Substitutions in an antibody against Csx3

An arginine in a loop of the CRISPR-associated protein Csx3 was the most distinctive residue of this site, a positive charge among largely uncharged neighbours. The target came from Cyanobacteriota, and the binder was an antibody Fv. All structures and binding effects were predicted from computer models, and none was measured.

Target sequence: MNSGWSVTTPEQFVEAVQEIEAQLVGSLPILINGRGPVWGYGMLLHAAHPSPAIATYDPRLGYVIVQTHDERFQLGKTIHLS

Starting heavy and light chains: VH: QVQLQESGPGLVKPSETLSLTCTVSGGSISISDQDWGWIRQPPGKGLEWIGSIYDGENTYYNPSLKSRVTISVDTSKNQFSLKMNSMTAADTAVYYCAREAMFIERGNIILLLNHFDYWGQGTLVTVSS VL: QSALTQPPSVSGAPGQRVAISCTGSSAYIGGYFEAHWYQQLPRTAPKLLIYGGNNRPSGVPDRFSGSQSGTSASLVITGLQPEDEADYFCQSYLTTNQYVVFGTGTKVTVL

Computed backbone of the complex, before any changes:
């Protein structure tokens, strides 16, 4: 069961992001999807920075790699779930 | 305690434009902070999302309605509005406005999932000659 | 037909457990199926009941819970009470365009 946060303000978004950042462990890429403000995506990308790679979702392309520290993942390439 | 109230005509003639307004009280509309949505329910039927607006300008619409729908925000009046063109009898429904909250799911897949945490009471709109 | 399918009705006696399924075909997000749930009492507006799979807003009794298995989610009501007689809707997103989708709705009848 996944836990998460209900967010209606930037302050609540910051609190959620701080908890996500504190709990990130492991060697898997982070995939981000959904409707959210640009500044919120910025905060999530920053918080997920220590992960091997980060991808964000584009409906046409799938998960596009936007940050990587791992040679398995290249900026601008895509990850498809299925 | 945020409260939402729909207002507008209860009767619309076929081919005319529906115009509804949602007034928010007990809180403030902020252009950058929240999404605001419109949902409708034909009598005896299920819920249909019409569309949402965030940042005062960014809109998302149900594809089946997109060509006929405009949602806008007036922060000075603490209101947001729905316009729906070319109304037909099939558009007869209770129309709800609602506040959206974002749910951020933790995991390797971080999902931003909006849900509707406060609803207006709804207003029946009948499309009839 | 909606991308999120629910049984049209379920029923139970007071004190019993009922479950309401919400099944997405290929239209769930991120390989997981998480749903929000709304309760609609007769002639009232929907009310948020469960969000993000199994989180309850303040004021929602703990006899309401959610779960997920594969491509579906369930709302579970334990200790069914007469005031639980209502329509229940799940809600999620279509993965291809990130648009809001409501389930077909389930009427719960308390016998």
């Amino acid at each position: 069961m996944n836990s998460g946060w209900s967010v209606t303000t930037p302050e609540q978004f910051v609190e959620a992001v701080q908890e996500i950042e504190a709990q990130l462990v492991g060697s898997l890429p982070i995939l981000i999807n959904g409707r959210g403000p640009v500044w919120g995506y910025g905060m999530l990308l920053h918080a997920a920075h220590p992960s091997p790679a980060i991808a964000t979702y584009d409906p046409r392309l799938g998960y596009v790699i936007v940050q990587t520290h791992d040679e398995r993942f290249q900026l601008g390439k895509t990850i498809h779930l299925s | 305690q945020v409260q939402l109230q729909e207002s507008g005509p209860g009767l619309v003639k076929p081919s005319e434009t529906l115009s509804l307004t949602c007034t928010v009280s007990g809180g403030s509309i902020s252009i950058s902070d929240q999404d605001w949505g419109w949902i409708r329910q034909p009598p005896g039927k299920g819920l249909e999302w019409i569309g949402s607006i965030y940042d005062g300008e960014n809109t998302y619409y149900n594809p089946s309605l997109k060509s006929r729908v405009t949602i806008s925000v007036d922060t000075s009046k603490n209101q947001f509005s729905l316009k729906m063109n070319s109304m037909t009898a099939a558009d007869t429904a209770v129309y709800y406005c609602a506040r959206e909250a974002m749910f951020i799911e933790r995991g390797n897949i971080i999902l931003l999932l909006n849900h509707f945490d406060y609803w207006g009471q709804g207003t029946l709109v009948t499309v009839s000659s | 037909q909606s991308a999120l399918t629910q049984p049209p009705s379920v029923s139970g006696a007071p004190g019993q457990r009922v479950a309401i399924s919400c099944t997405g075909s290929s239209a769930y997000i991120g390989g997981y199926f998480e749903a929000h749930w709304y309760q609609q009492l007769p002639r009232t507006a929907p009310k948020l009941l469960i969000y993000g799979g199994n989180n309850r807003p303040s004021g929602v009794p703990d006899r309401f819970s959610g779960s997920q298995s594969g491509t579906s989610a369930s709302l579970v009501i334990t200790g069914l009470q007469p005031e639980d007689e209502a329509d229940y809707f799940c809600q999620s997103y279509l993965t291809t365009n990130q648009y809001v989708v409501f389930g077909t709705g389930t009427k719960v009848t308390v016998l």

Numbering ran sequentially along each chain. Binder residues are labelled heavy or light, and unlabelled residues belong to the target. The arginine, R35, initially met heavy E100, heavy Y60 and light Y93. The long CDR-H3 loop made backbone hydrogen bonds to two target strands, at W5 and V7 and at L31 and N33. Each step was compared with the parent, the best design up to that point.

The first step combined heavy I110->G in CDR-H3 with light T96->S in CDR-L3, and the predicted verdict was destabilizing for binding. Heavy I110 had rested against I30, I32 and L44 while its backbone bonded to L31 and N33. Light T96 had only grazed Y57 and P59. The variant could not be placed reliably. Glycine removes a hydrophobic side chain and loosens the backbone, the likelier cause, though neither substitution was tested alone.

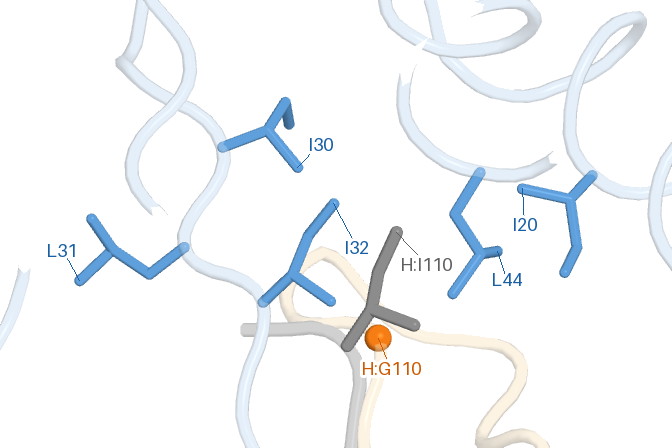
Heavy I110->G near target I30, I32 and L44, with the old side chain gray, the new one orange and target residues blue. In every panel, a dashed line is a polar contact in that particular model; a bond that most other predictions lack is treated as absent in the text.

Following heavy M102->Y and heavy E105->N, both in CDR-H3, predicted affinity was maintained, and the parent stayed. The tyrosine kept the backbone bond to V7 but lay against G36 and P37, whereas methionine had touched F13. Heavy L112 picked up F13 and lost R35, and heavy position 105 remained peripheral. The ring apparently exchanged one surface for another.

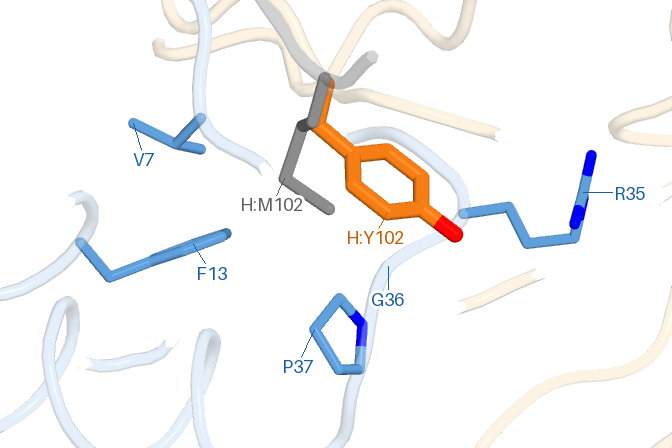
Heavy M102->Y with target V7, F13, G36 and P37.

With heavy L112->Q in CDR-H3 and light Y93->Q in CDR-L3, the computed strength of binding shrank. The leucine had sat among G34, R35, Y41 and L44, its backbone bonded to N33, and the tyrosine had hydrogen-bonded to R35. No dependable arrangement emerged for the variant. A polar amide probably suited the leucine's partly hydrophobic surroundings poorly, and the shorter light-chain residue may not have reached R35.

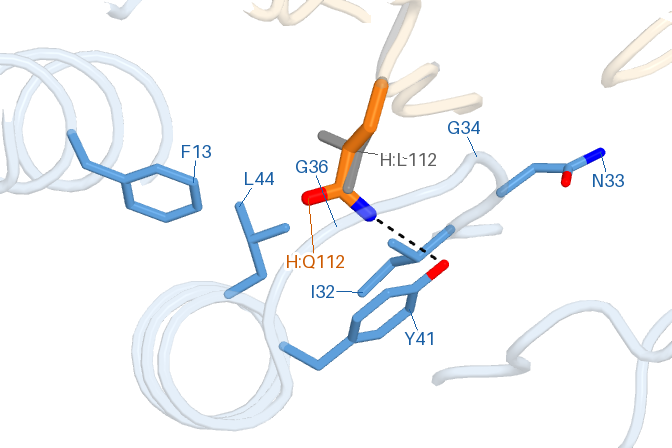
Heavy L112->Q with target N33, G34, Y41 and L44.

The binder carrying heavy F103->I and heavy L112->S in CDR-H3 was predicted to underperform the parent by a wide margin. Heavy F103 had covered G4 and W5. Isoleucine offered no flat ring there, and serine was too small to fill the leucine's space. Either loss could have mattered, but the modelled complex was too uncertain to show new contacts.

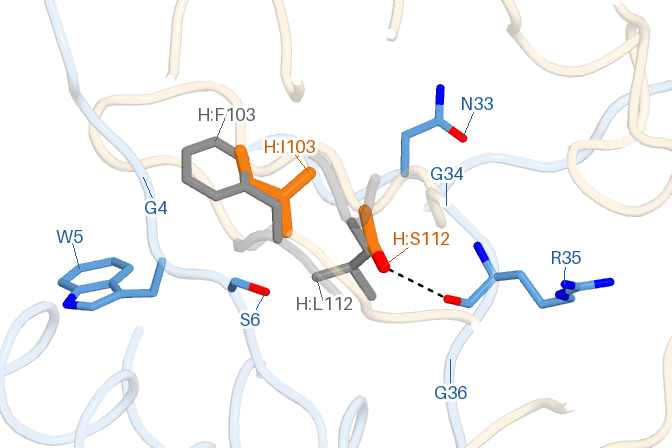
Heavy L112->S and heavy F103->I with target G4, W5, N33, G34 and R35.

For heavy A101->S with heavy M102->F, also in CDR-H3, the computed call was worse. The alanine had skimmed S6, V7 and T8, beside the methionine's contact with F13, and the variant found no convincing position. Since tyrosine had been tolerated at heavy position 102, ring size alone was a poor explanation. The added serine hydroxyl may have contributed.

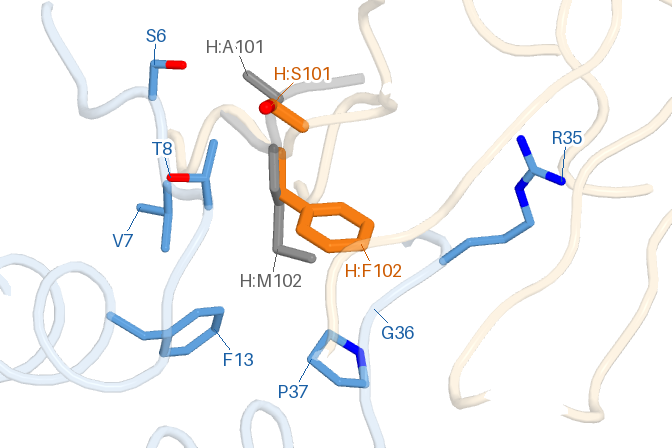
Heavy M102->F and heavy A101->S with target S6, V7, T8 and F13.

The variant with heavy F103->L and heavy I104->V in CDR-H3 brought no predicted gain and no loss. Leucine covered G4 and W5 as phenylalanine had, suggesting that a ring was dispensable. Valine kept the backbone bond to W5 and the contacts with V7 and F13, trading contact with W5 for A16. These conservative changes seemed to preserve the hydrophobic fit, and the parent was retained.

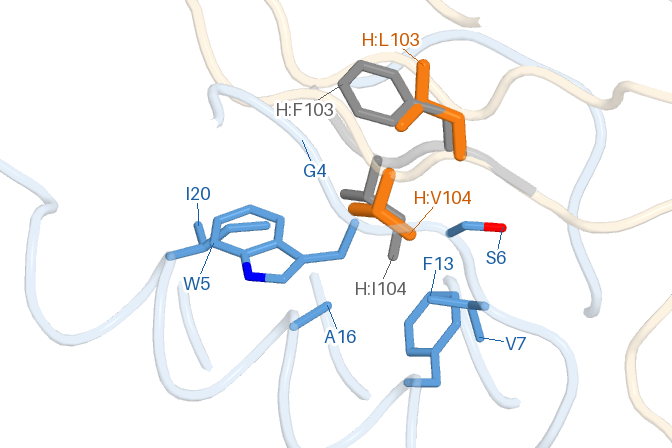
Heavy I104->V and heavy F103->L with target G4, W5, V7, F13 and A16.

Heavy N108->L and heavy I110->L came next in CDR-H3, and the modelled verdict was destabilizing. The asparagine had touched L28 and bonded through its backbone to L31, close to the isoleucine's hydrophobic patch. The variant's placement was unreliable. Isoleucine branches next to the backbone and favors extended strands, a property that both leucine and glycine lack. That could explain both results at heavy position 110, although the loss of asparagine might have disturbed the loop too.

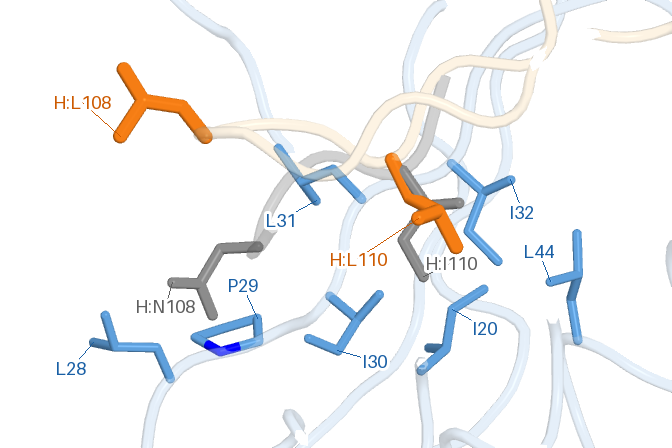
Heavy I110->L and heavy N108->L with target L28, I30, L31, I32 and L44.

After heavy L112->H and light Y93->W, predicted affinity decreased relative to the parent. No trustworthy model showed what replaced the leucine's contacts with Y41 and L44 or the tyrosine's bond to R35. Histidine, like glutamine and serine, is more polar than leucine, which suggested a need for a hydrophobic residue. Tryptophan also lacks the tyrosine hydroxyl, so the blame could not be divided.

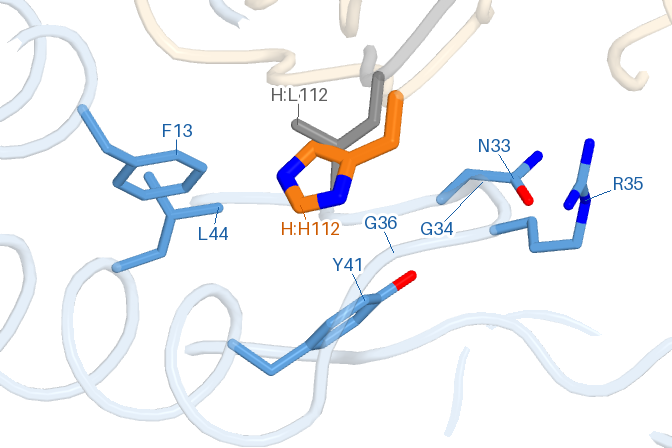
Heavy L112->H with target G34, R35, Y41 and L44.

With heavy R99->K in CDR-H3 and light G31->S in CDR-L1, the expected strength of binding persisted. Lysine kept the positive charge but only brushed T8, against which arginine had rested. Light position 31 made no lasting target contact in either form. Little seemed to depend on these differences, and the starting design remained the parent.

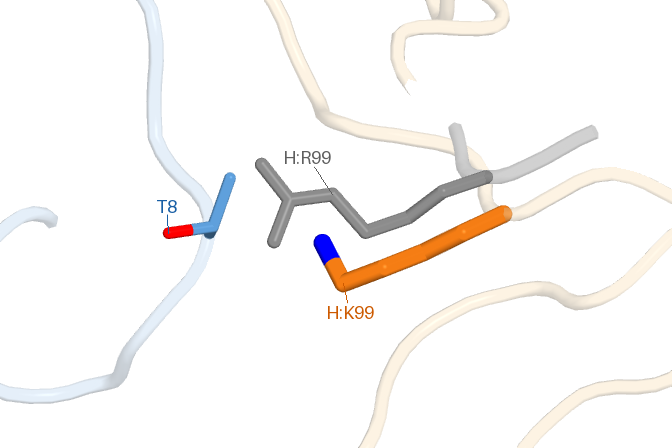
Heavy R99->K beside target T8.

The binder carrying heavy M102->L in CDR-H3 and light Q98->E in CDR-L3 outperformed the parent in predicted binding and replaced it. Leucine kept the backbone bond to V7 and the contact with F13, and also nestled against V7. The glutamate gave up the glutamine's hydrogen bond to N33 and its contact with G34. A snugger hydrophobic fit was the more visible explanation, but the two substitutions were never separated.

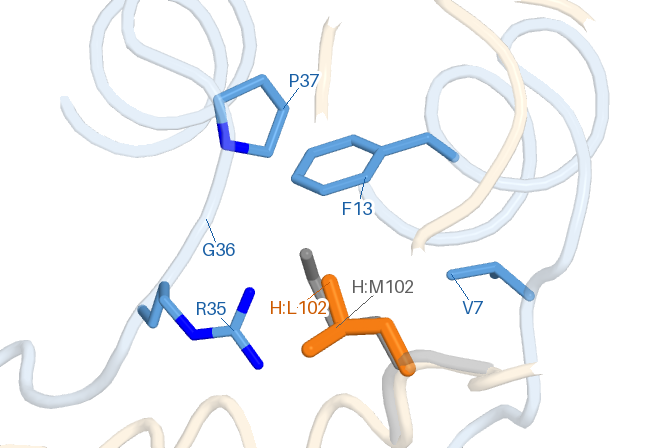
Heavy M102->L with target V7 and F13.

For heavy D33->N and heavy D35->P in the CDR-H1 region, the computed call was no difference. The asparagine kept the contact with P10, reached W39 and hydrogen-bonded to the backbone of T8. Proline, being uncharged, abolished the salt bridge that heavy D35 made with R35 in this parent. Gain and loss may have cancelled, and neither substitution was kept.

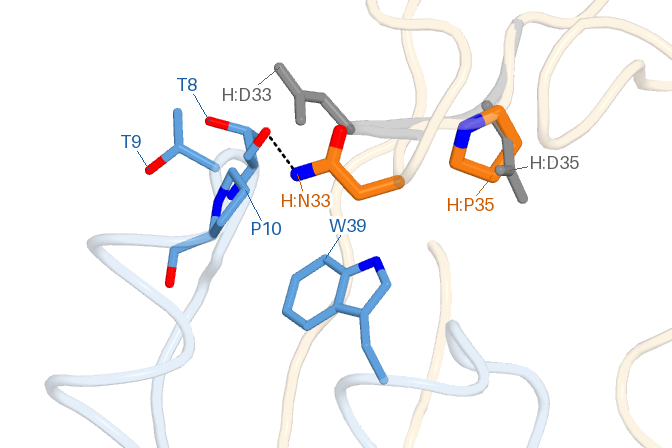
Heavy D33->N and heavy D35->P with target T8, P10 and W39, the old binder overlaid on the new pose.

The variant with heavy Y54->E in CDR-H2 and heavy H115->Y in CDR-H3 was predicted to bind far better, and it became the parent. In the preceding parent, heavy Y54 had only grazed R35, and the glutamate merely grazed G36 and P37. Heavy position 115 touched S6 lightly before and after. These contacts did not explain so large a gain, though a negative charge near R35 may have helped.

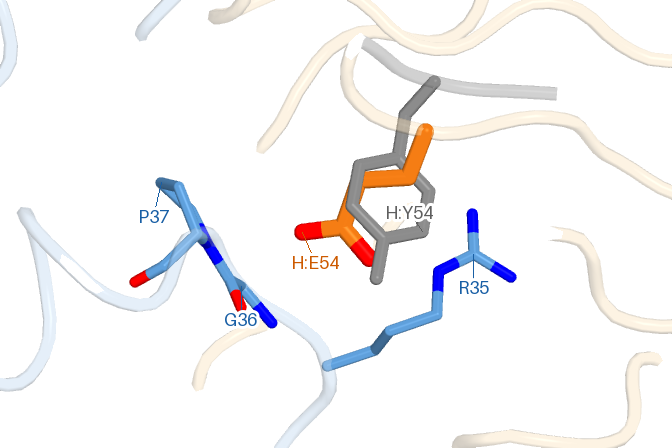
Heavy Y54->E with target R35, G36 and P37.

Heavy E100->R in CDR-H3 came with light T95->R in CDR-L3, and the predicted verdict was stabilizing, so both were carried forward. Where threonine had skimmed Y57, the long light R95 lay against Y57 and P59 and hydrogen-bonded to N33. The charge reversal at heavy position 100 removed a salt bridge to R35, and heavy D35 lost its own. However, heavy E54 now formed one, and heavy D55 bonded to W39. The new contacts presumably outweighed the losses, with R35 changing partners.

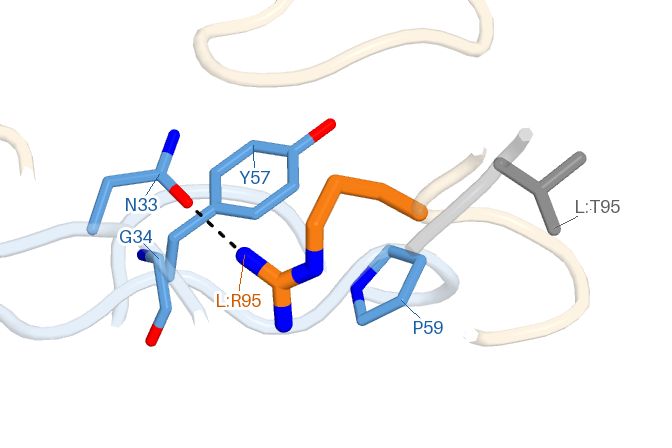
Light T95->R with target N33, Y57 and P59, the old binder overlaid on the new pose.

Following heavy R106->P and heavy L111->Q in CDR-H3, modelled affinity was maintained, leaving the parent in place. The arginine had touched M1, N2 and W5 and hydrogen-bonded to N2, S3 and Q23. Proline simply rested on S3 and W5, while glutamine loosened the leucine's contact with N33. Hydrogen bonds at a flexible chain end compete with water and may have been worth little, or proline's rigidity may have compensated.

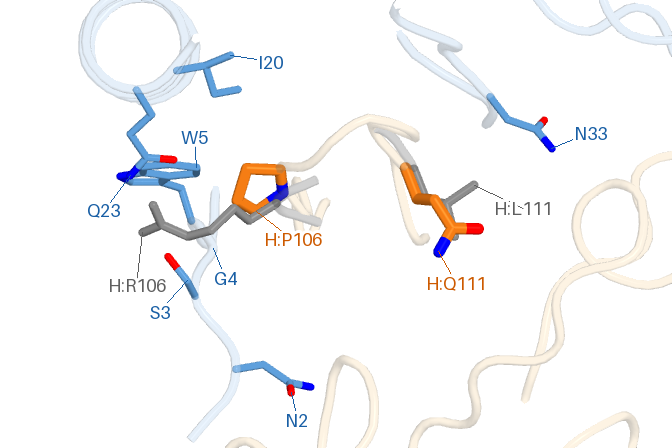
Heavy R106->P and heavy L111->Q with target N2, S3, W5, Q23 and N33.

With heavy E54->Q in CDR-H2 and heavy L102->I in CDR-H3, the predicted strength of binding shrank sharply. Neutral glutamine lost the salt bridge to R35 and held no other target contact. Isoleucine lost the leucine's backbone bond to V7 and its contact with F13. The binder shifted, also breaking the bond from heavy D55 to W39. Either the missing charge or branching close to the backbone could have displaced it.

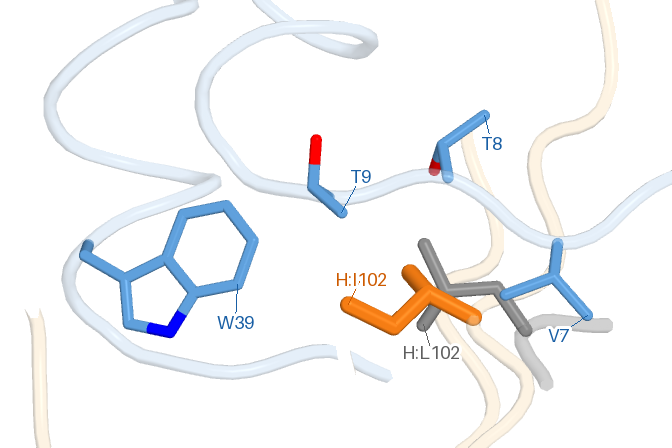
Heavy L102->I with target V7, T8, T9 and W39, the old binder overlaid on the new pose.

The binder carrying heavy I104->V and heavy N114->S in CDR-H3 was computed to underperform the parent severely. Valine again kept its backbone bond to W5 while losing the side-chain contact there. The shorter serine lost the asparagine's hydrogen bond to the backbone of R35, and heavy L102 slipped off F13. The earlier tolerance of valine cast suspicion on the serine, although that result involved a different parent and partner substitution.

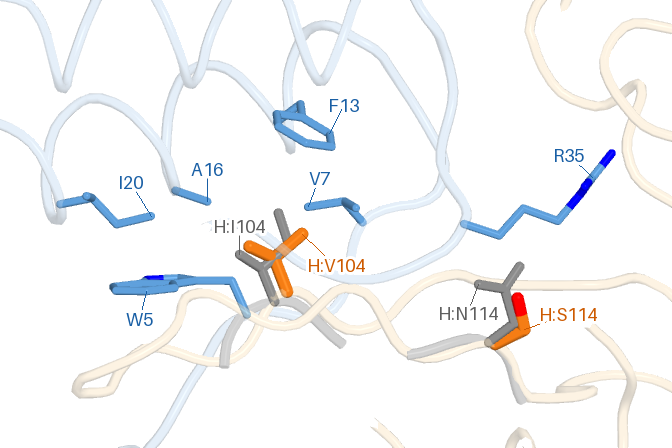
Heavy I104->V and heavy N114->S with target W5, V7, F13 and R35.

The best design overall carried heavy Y54->E, E100->R, M102->L and H115->Y, together with light T95->R and Q98->E. It was predicted to bind far better than the starting design, with a confidently modelled interface.

Final sequences: VH: QVQLQESGPGLVKPSETLSLTCTVSGGSISISDQDWGWIRQPPGKGLEWIGSIEDGENTYYNPSLKSRVTISVDTSKNQFSLKMNSMTAADTAVYYCARRALFIERGNIILLLNYFDYWGQGTLVTVSS VL: QSALTQPPSVSGAPGQRVAISCTGSSAYIGGYFEAHWYQQLPRTAPKLLIYGGNNRPSGVPDRFSGSQSGTSASLVITGLQPEDEADYFCQSYLRTNEYVVFGTGTKVTVL

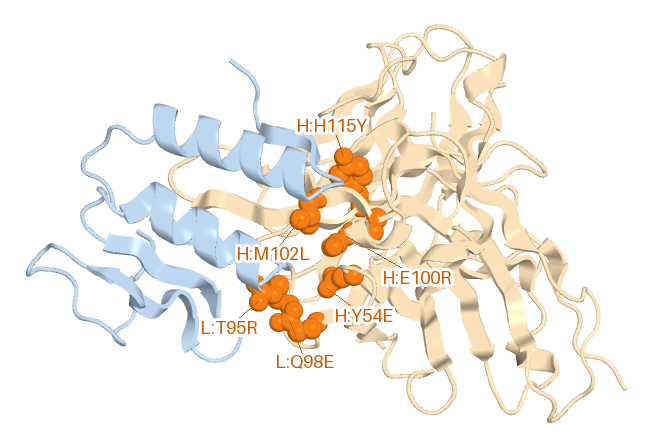
The final complex, with the target pale blue, the binder pale orange and side chains differing from the start as orange spheres.

Taken together, the predictions favored a CDR-H3 that paired its backbone with both target strands and laid well-fitted hydrophobic side chains beside them. That meant leucine at heavy 102 against F13, phenylalanine or leucine at heavy 103 over G4 and W5, isoleucines at heavy 104 and 110, and leucine at heavy 112. Around R35 they favored an acidic partner at heavy 54, a hydrogen-bonding tyrosine at light 93 and an asparagine at heavy 114 to reach the target backbone. Tyrosine at heavy 115 bonded to S6 in the best design, and arginine at light 95 spanned N33, Y57 and P59. Heavy 99, 105, 106 and 111 appeared more forgiving.

Because substitutions came in pairs, each preference remained an inference. The predictions argued against polar residues at heavy 112, glycine or leucine at heavy 110, and combinations that left R35 without its polar partners or pulled heavy 102 away from V7.